Edits to a minibinder against a Roseobacteraceae methyltransferase domain-containing protein

The target is a methyltransferase domain-containing protein from Roseobacteraceae, or possibly one domain of it.

Target sequence: MCHAALASLPVTEPERVLDAGCGSGAMSAALLQDLPAPPELHLLDLSPQMLAEAAARLPLETIRHQGMLGGGPLPCPPFSRILCAHVIEHCPDPLPPLQWLHEHLAPCGQLILVVSKPHWCTALLRWRWGNAAYHPEQVLGLLQQSGFINVEIRPNRKGPPSRTSCGYLARRA

Starting binder sequence: DFDRFAREVFYYGDFESEEERVEKFVKGFDKLVSEEEFKEFAKELYKEYPDSPFGKWLKENRPDLLEN

This is the structural model for those sequences.
Amino acid sequence: MCHAALASLPVTEPERVLDAGCGSGAMSAALLQDLPAPPELHLLDLSPQMLAEAAARLPLETIRHQGMLGGGPLPCPPFSRILCAHVIEHCPDPLPPLQWLHEHLAPCGQLILVVSKPHWCTALLRWRWGNAAYHPEQVLGLLQQSGFINVEIRPNRKGPPSRTSCGYLARRA
Amino acid sequence: DFDRFAREVFYYGDFESEEERVEKFVKGFDKLVSEEEFKEFAKELYKEYPDSPFGKWLKENRPDLLEN
Repeated sequence: MCHAALASLPVTEPERVLDAGCGSGAMSAALLQDLPAPPELHLLDLSPQMLAEAAARLPLETIRHQGMLGGGPLPCPPFSRILCAHVIEHCPDPLPPLQWLHEHLAPCGQLILVVSKPHWCTALLRWRWGNAAYHPEQVLGLLQQSGFINVEIRPNRKGPPSRTSCGYLARRA
Repeated sequence: DFDRFAREVFYYGDFESEEERVEKFVKGFDKLVSEEEFKEFAKELYKEYPDSPFGKWLKENRPDLLEN
């Protein structure tokens, strides 16, 4: 899932990275395989259990933040890169969280976003928990409305994630 | 765990066909919910996605769940 979106990114210097809504740390784990040097890695999740699990999984020291997107500024400098997978599906209005991500990126910083697409499988999540799903065109519009530029659709090329989710790259000016 | 089941079927599962995916989904979902919940979901999904692999499976294997 996240490997396809991350594989297209050049990484040539140490950086500050945020995994926003990190869950068990899967996005961060995939990113670390592609980096030449360890980043200053920040984890954000509402669940302290998820933060603990992600920190235990990852092979480096992490800076952990318990909170939600849109919950006020983090007490740290902006990030050169933010990872955000399967978070806006849980938000009643996806714009405030996306604007929050934009505000936490450094100039020229990159967002790597993964969002569920409408699909018979994602309909189960809506039925069970009310989760949203978005067509790629909707996500492009939301990202543009939130101030991002250079928005690219990066679909997963093979396997199950290509059917139920899509990746996106975007930049802060 | 319902979330783990969904991830395994839709994200991590390595299936040779959509039919195989549907079979694994049905088997696991049936164990995680009541028959009443299964029926409720099946009716709602068929209304929205009648031509999906699951919708086709319902038409062929459980048409009883699609009556109005």

All structures and effects on binding described here are computational predictions, not measurements.

Round 1 tries F10Q+F29E, which ranks lower than the starting design. The binder's Phe10, in helix 1, originally rests against target Cys121 and Leu124, and its Phe29, in helix 2, against target Leu124 and Trp127. With both rings replaced by polar side chains, the binder cannot be placed reliably. This hydrophobic stretch probably needs a nonpolar partner, though the two edits cannot be judged separately. Both phenylalanines stay.

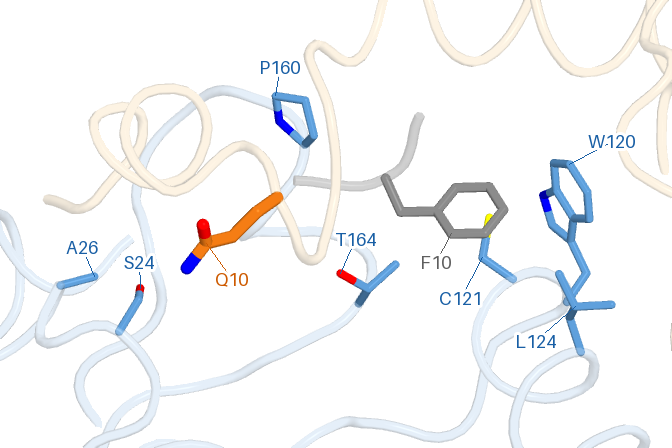
F10Q, with the variant laid onto the earlier pose, shows the old side chain in gray, the new one in orange and target residues, including Cys121 and Leu124, in blue. Here and below, any dashes link polar atoms that lie close in one sampled model; the description keeps to bonds found in a majority of the models.

In round 2, F54Q also ranks lower. Phe54, in the binder's helix 4, is one of several residues gathered around target Trp120, and with glutamine there no dependable binding arrangement emerges. An amide is probably a poor substitute for a ring beside the indole, although the phenylalanine may also support the binder's own fold. The edit is dropped.

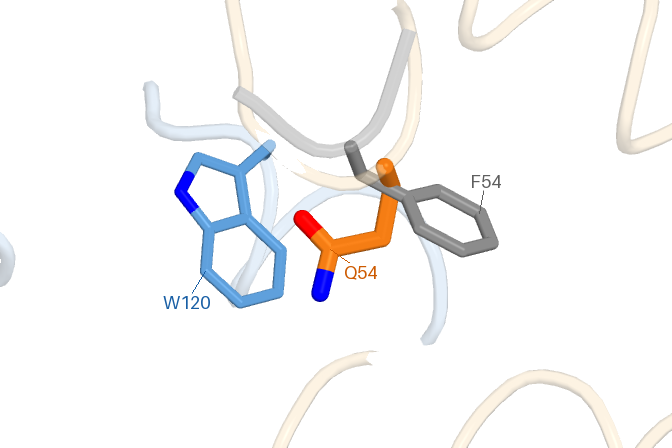
F54Q is shown beside target Trp120.

Round 3 makes V9F, and the variant ranks higher, becoming the best design so far. Neither valine nor phenylalanine at this helix 1 position keeps a consistent contact with the target, so the contacts do not explain the gain.

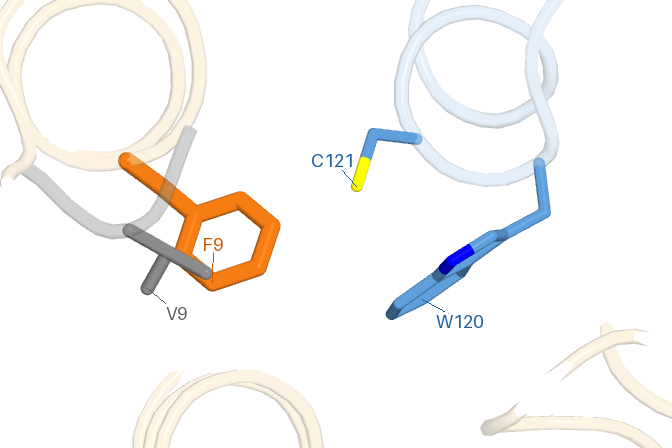
V9F is shown with target Trp120 and Cys121.

F25Y, in round 4, ranks lower and is discarded. Tyr25, in the binder's helix 2, lies against target Trp120 and Leu124 as the phenylalanine did, but the binder shifts. Its Phe2, Asp3 and Phe10 lose contact with target Leu124, Trp129 and Cys121, respectively. The added hydroxyl may be too bulky or too polar for this hydrophobic spot, with effects that reach helix 1.

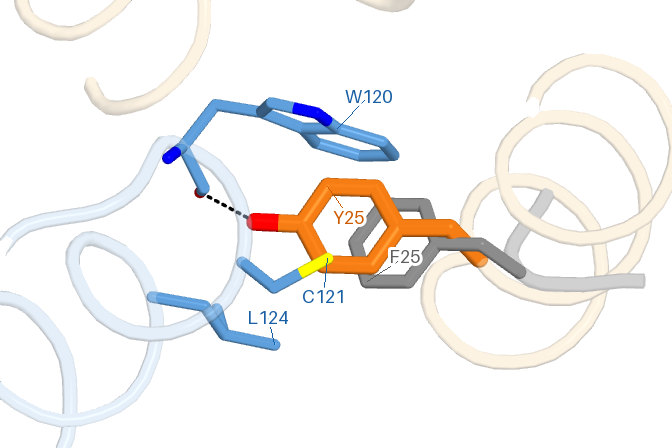
F25Y appears among target Trp120, Cys121 and Leu124.

Round 5 combines A6I+F25L+E44I and ranks higher. In binder helix 1, Ala6 reached only target Trp129, whereas Ile6 also meets Leu124 and Arg128. Binder Leu25 merely grazes the target residues its ring used to cover, and position 44, in helix 3, remains marginal. Binder Asp3 gains a salt bridge to target Arg128, and binder Arg7 and Phe9 pick up target Trp129 and Leu124, respectively, as binder Phe2 loses both. Fuller packing at position 6 is a plausible cause but is not isolated. All three edits carry forward.

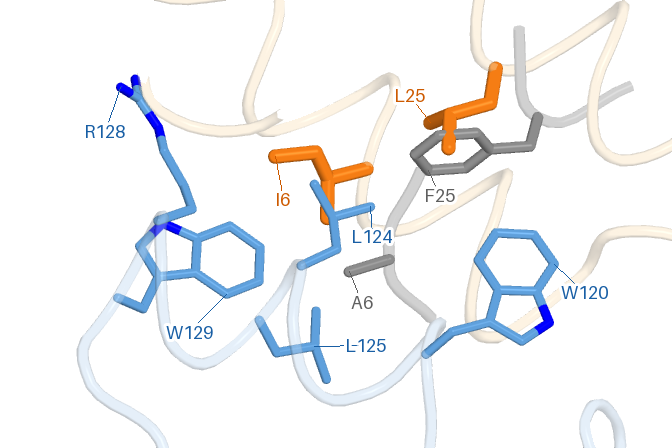
A6I and F25L are drawn with target Trp120, Leu124, Arg128 and Trp129.

With F2D in round 6, the design ranks far lower. The binder's Phe2 leans on target Trp127, while aspartate only brushes target Trp129. The binder moves, making some new contacts along helix 1 but losing the salt bridge from its Asp3 to target Arg128 and the contact of its Ile6 with target Leu124. The ring seems to hold this end of the helix in place, and it is retained.

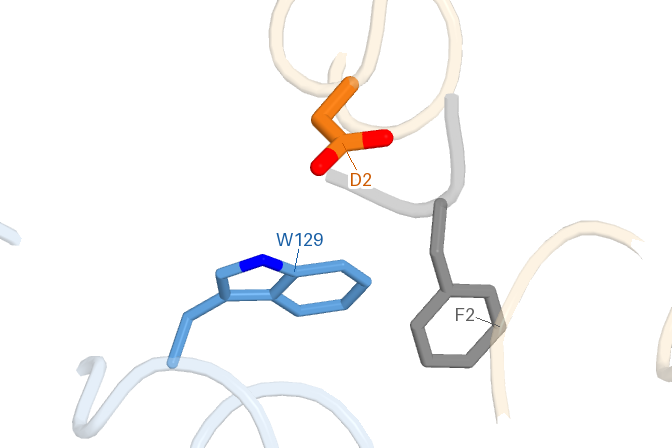
F2D is shown near target Trp129, with the old binder laid onto the new pose.

Round 7 tests F10Y+E40L+E48H, which ranks far lower. Beforehand, binder Phe10 sits among target Cys121, Thr122, Leu125 and Thr164, while in binder helix 3, Glu40 lies against target Trp127 and Glu48 forms a salt bridge with target Arg126. The variant has no trustworthy placement to inspect. Histidine is mostly neutral and would probably forfeit that bridge, but any of the edits could contribute, and the set is dropped.

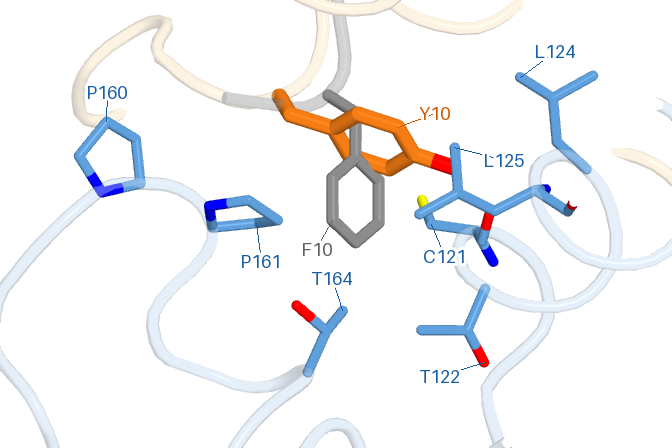
F10Y is laid onto the earlier pose beside target Cys121, Thr122, Leu125 and Thr164.

In round 8, R7Y+F10Y ranks higher and becomes the best design so far. Binder Tyr10 keeps the phenylalanine's contacts and adds hydrogen bonds to target Ser116 and the backbone of target Thr164. Binder Tyr7 rests on target Trp129, as the arginine did. In helix 3, Glu37 gains a salt bridge to target Arg128 and Glu40 a hydrogen bond to target Trp127. Tyrosine appears to suit a site with both nonpolar walls and polar partners, though R7Y may share the credit. This also suggests that round 7 suffered from E40L, E48H or both.

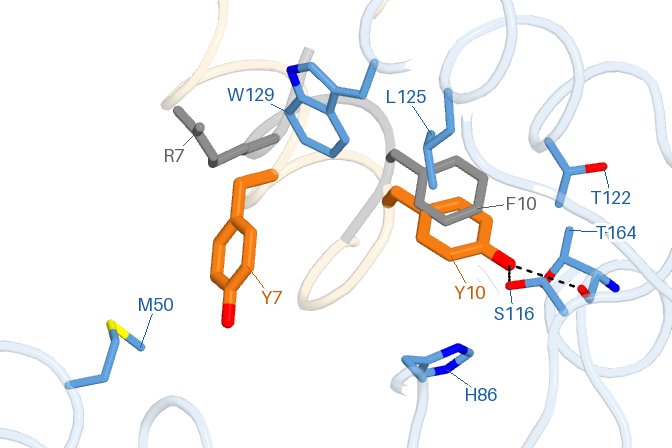
R7Y+F10Y is shown with target residues including Ser116, Leu125, Trp129 and Thr164.

Y10V+E48Q ranks far lower in round 9 and is set aside. Binder Val10 still makes nonpolar contacts and bonds through its backbone to target Thr164, but target Ser116 now bonds to binder Tyr11 instead. Binder Gln48 offers target Arg126 a neutral hydrogen bond in place of a salt bridge, and the binder's Phe2, Asp3 and Ile6 lose contacts too. The shorter side chain, the missing charge or both could be responsible.

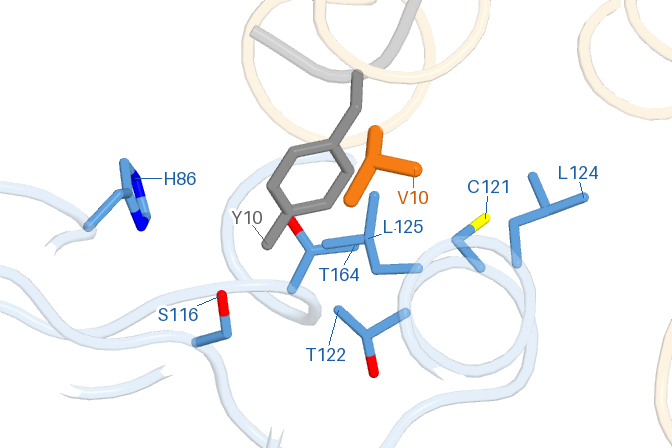
Y10V is drawn among target Ser116, Cys121, Thr122, Leu124, Leu125 and Thr164.

Round 10 brings F29M+S52N, which ranks about level with the best design so far. Binder Met29 keeps target Trp127 but gives up Leu124, and Asn52, in a binder loop, touches target Trp120 as the serine did. The hydrogen bond from binder Glu40 to target Trp127 also disappears. These positions seem to tolerate replacements of similar character, unless opposing effects cancel. Neither edit is adopted.

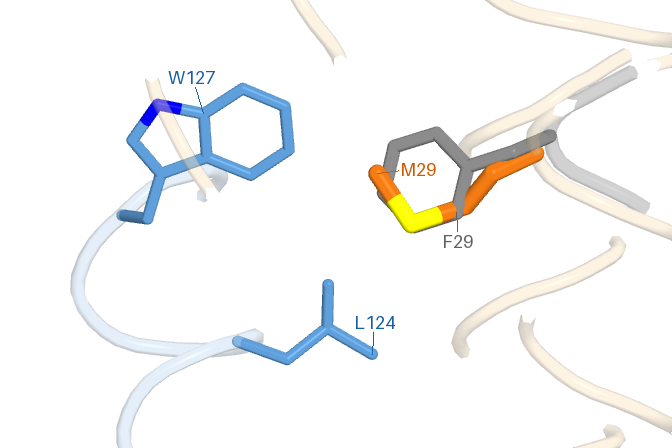
F29M appears beside target Leu124 and Trp127.

In round 11, D3F+E48K ranks far lower and is rejected. Binder Asp3 had a salt bridge to target Arg128 and a hydrogen bond to target Trp129, and binder Glu48 paired with target Arg126. The variant yields no reliable complex. A likely reason is that both arginines lose an acidic partner while lysine brings a like charge toward one of them.

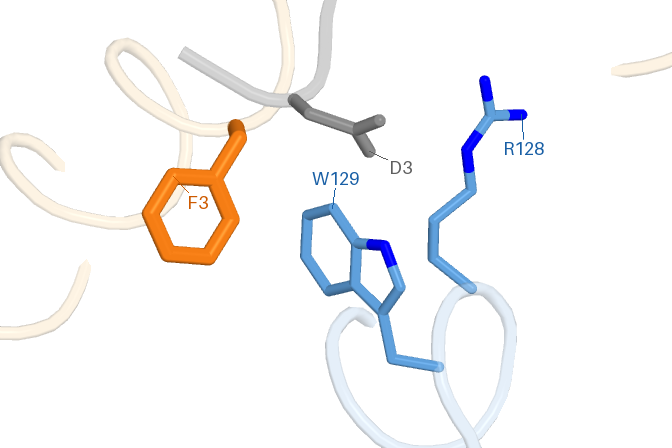
D3F is shown with target Arg128 and Trp129.

Round 12 tries Y10Q+E40R+L45F, and the result ranks far lower. Binder Gln10 touches only target Thr122 and Leu125 and makes none of the tyrosine's hydrogen bonds, so polarity alone seems no replacement for the ring. Binder Arg40 loses hold of target Trp127, and the salt bridge from binder Glu37 to target Arg128 goes. Phe45, in helix 3, reaches target Ala123 as well as Trp120, but its own effect cannot be separated. None of the edits is kept.

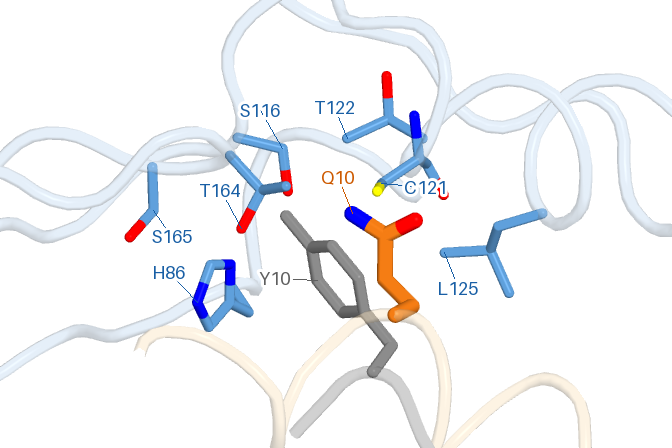
Y10Q is drawn with target residues including Ser116, Thr122, Leu125 and Thr164.

D3F+E37Y+E48D, in round 13, ranks far lower and is also discarded. It removes binder Asp3 and Glu37, which both pair with target Arg128, and shortens the acid facing target Arg126. The binder's position becomes too uncertain to read new contacts. Lost charge pairing is again a reasonable inference, but whether aspartate alone would serve at position 48 remains open.

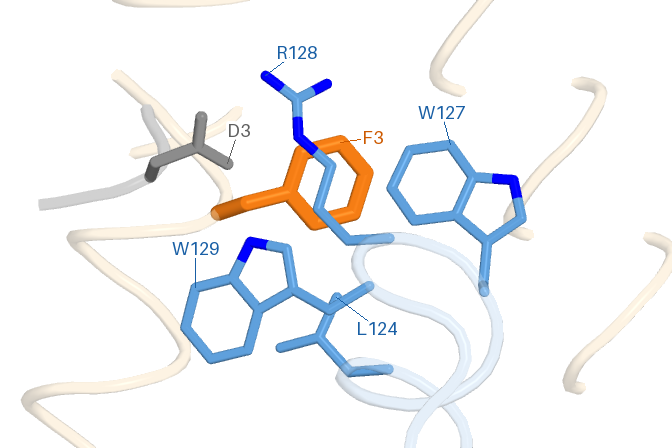
D3F is laid onto the earlier pose near target Leu124, Trp127, Arg128 and Trp129.

Round 14 makes Y12E+R21M, which ranks higher and is carried forward. Binder Tyr12 only skimmed target Ser24, whereas Glu12 forms a hydrogen bond with it, despite lying near the like charge of target Glu53. In binder helix 2, Met21 keeps the arginine's contact with target Trp120 and extends to Cys121 and Pro160, a patch that plausibly suits a flexible nonpolar chain. Binder Glu18 gains a hydrogen bond to target Trp120, while binder Tyr7 and Pro53 lose their tryptophan contacts. Either edit could account for the improvement.

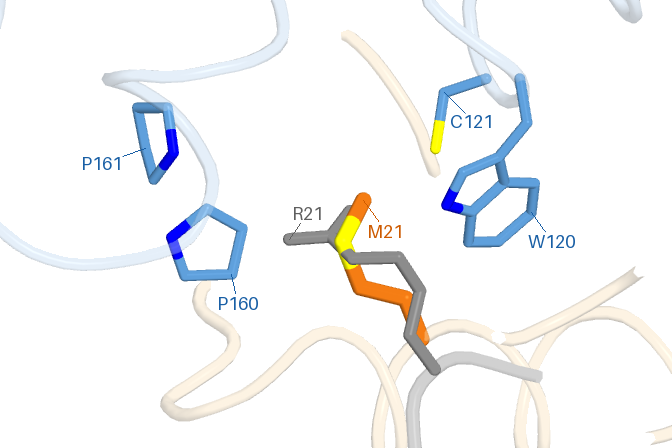
R21M is shown with target Trp120, Cys121, Pro160 and Pro161.

In round 15, Y10L+E37L ranks far lower and is not kept. Binder Leu10 fits against target Cys121, Leu124 and Leu125 but lacks the tyrosine's hydrogen bonds and its reach to target His86, Thr122 and Thr164. Binder Leu37 trades the salt bridge with target Arg128 for a glancing touch on Trp127. Hydrophobic bulk apparently cannot replace the polar interactions at one or both positions.

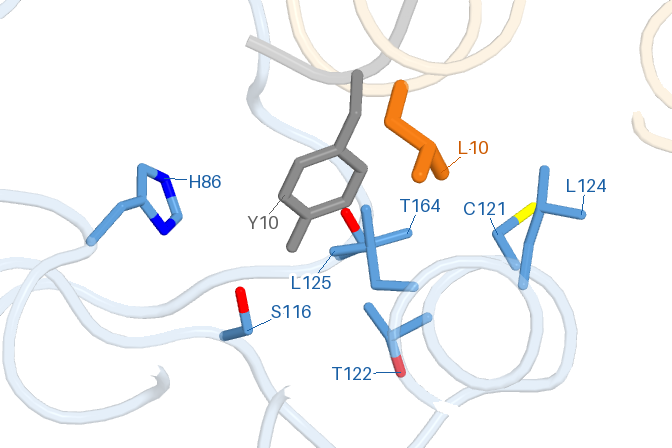
Y10L appears among target His86, Ser116, Cys121, Leu124, Leu125 and Thr164.

The best design overall is that of round 14, which carries A6I+R7Y+V9F+F10Y+Y12E+R21M+F25L+E44I. It ranks far higher than the start, and its interface is predicted with confidence.

Final binder sequence: DFDRFIYEFYYEGDFESEEEMVEKLVKGFDKLVSEEEFKEFAKILYKEYPDSPFGKWLKENRPDLLEN

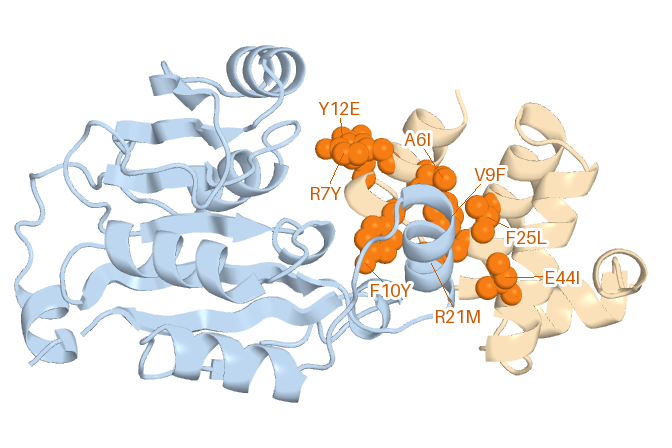
The whole final complex shows the target in pale blue and the binder in pale orange, with side chains that differ from the start as orange spheres.

The predictions favor a binder that covers the target's hydrophobic helix from Trp120 to Trp129. Binder Phe2, Ile6, Phe9, Phe29 and Phe41 line the part around target Leu124 and Trp127, while binder Met21, Val22, Leu25, Leu45, Tyr49 and Phe54 surround target Trp120. Single edits support phenylalanine at binder positions 2, 9 and 54, and argue against aspartate at 2, glutamine at 54 and tyrosine at 25. At binder position 10 the preference appears to be tyrosine, which combines ring packing with hydrogen bonds to target Ser116 and Thr164. Variants with valine, leucine or glutamine there all rank lower, though each carries other edits.

Around that core, the predictions favor acids facing the target's arginines: binder Asp3 and Glu37 for target Arg128, binder Glu48 for target Arg126, and the unedited binder Glu18 for target Arg163. Binder Glu12 and Glu40 add hydrogen bonds to target Ser24 and Trp127, respectively. The evidence for these acids comes from contacts and combined edits, so their individual weights are unknown, but every variant that alters binder position 3, 37, 40 or 48 ranks far lower. The predicted preference is to keep those acids and avoid exchanging them for neutral or positive side chains.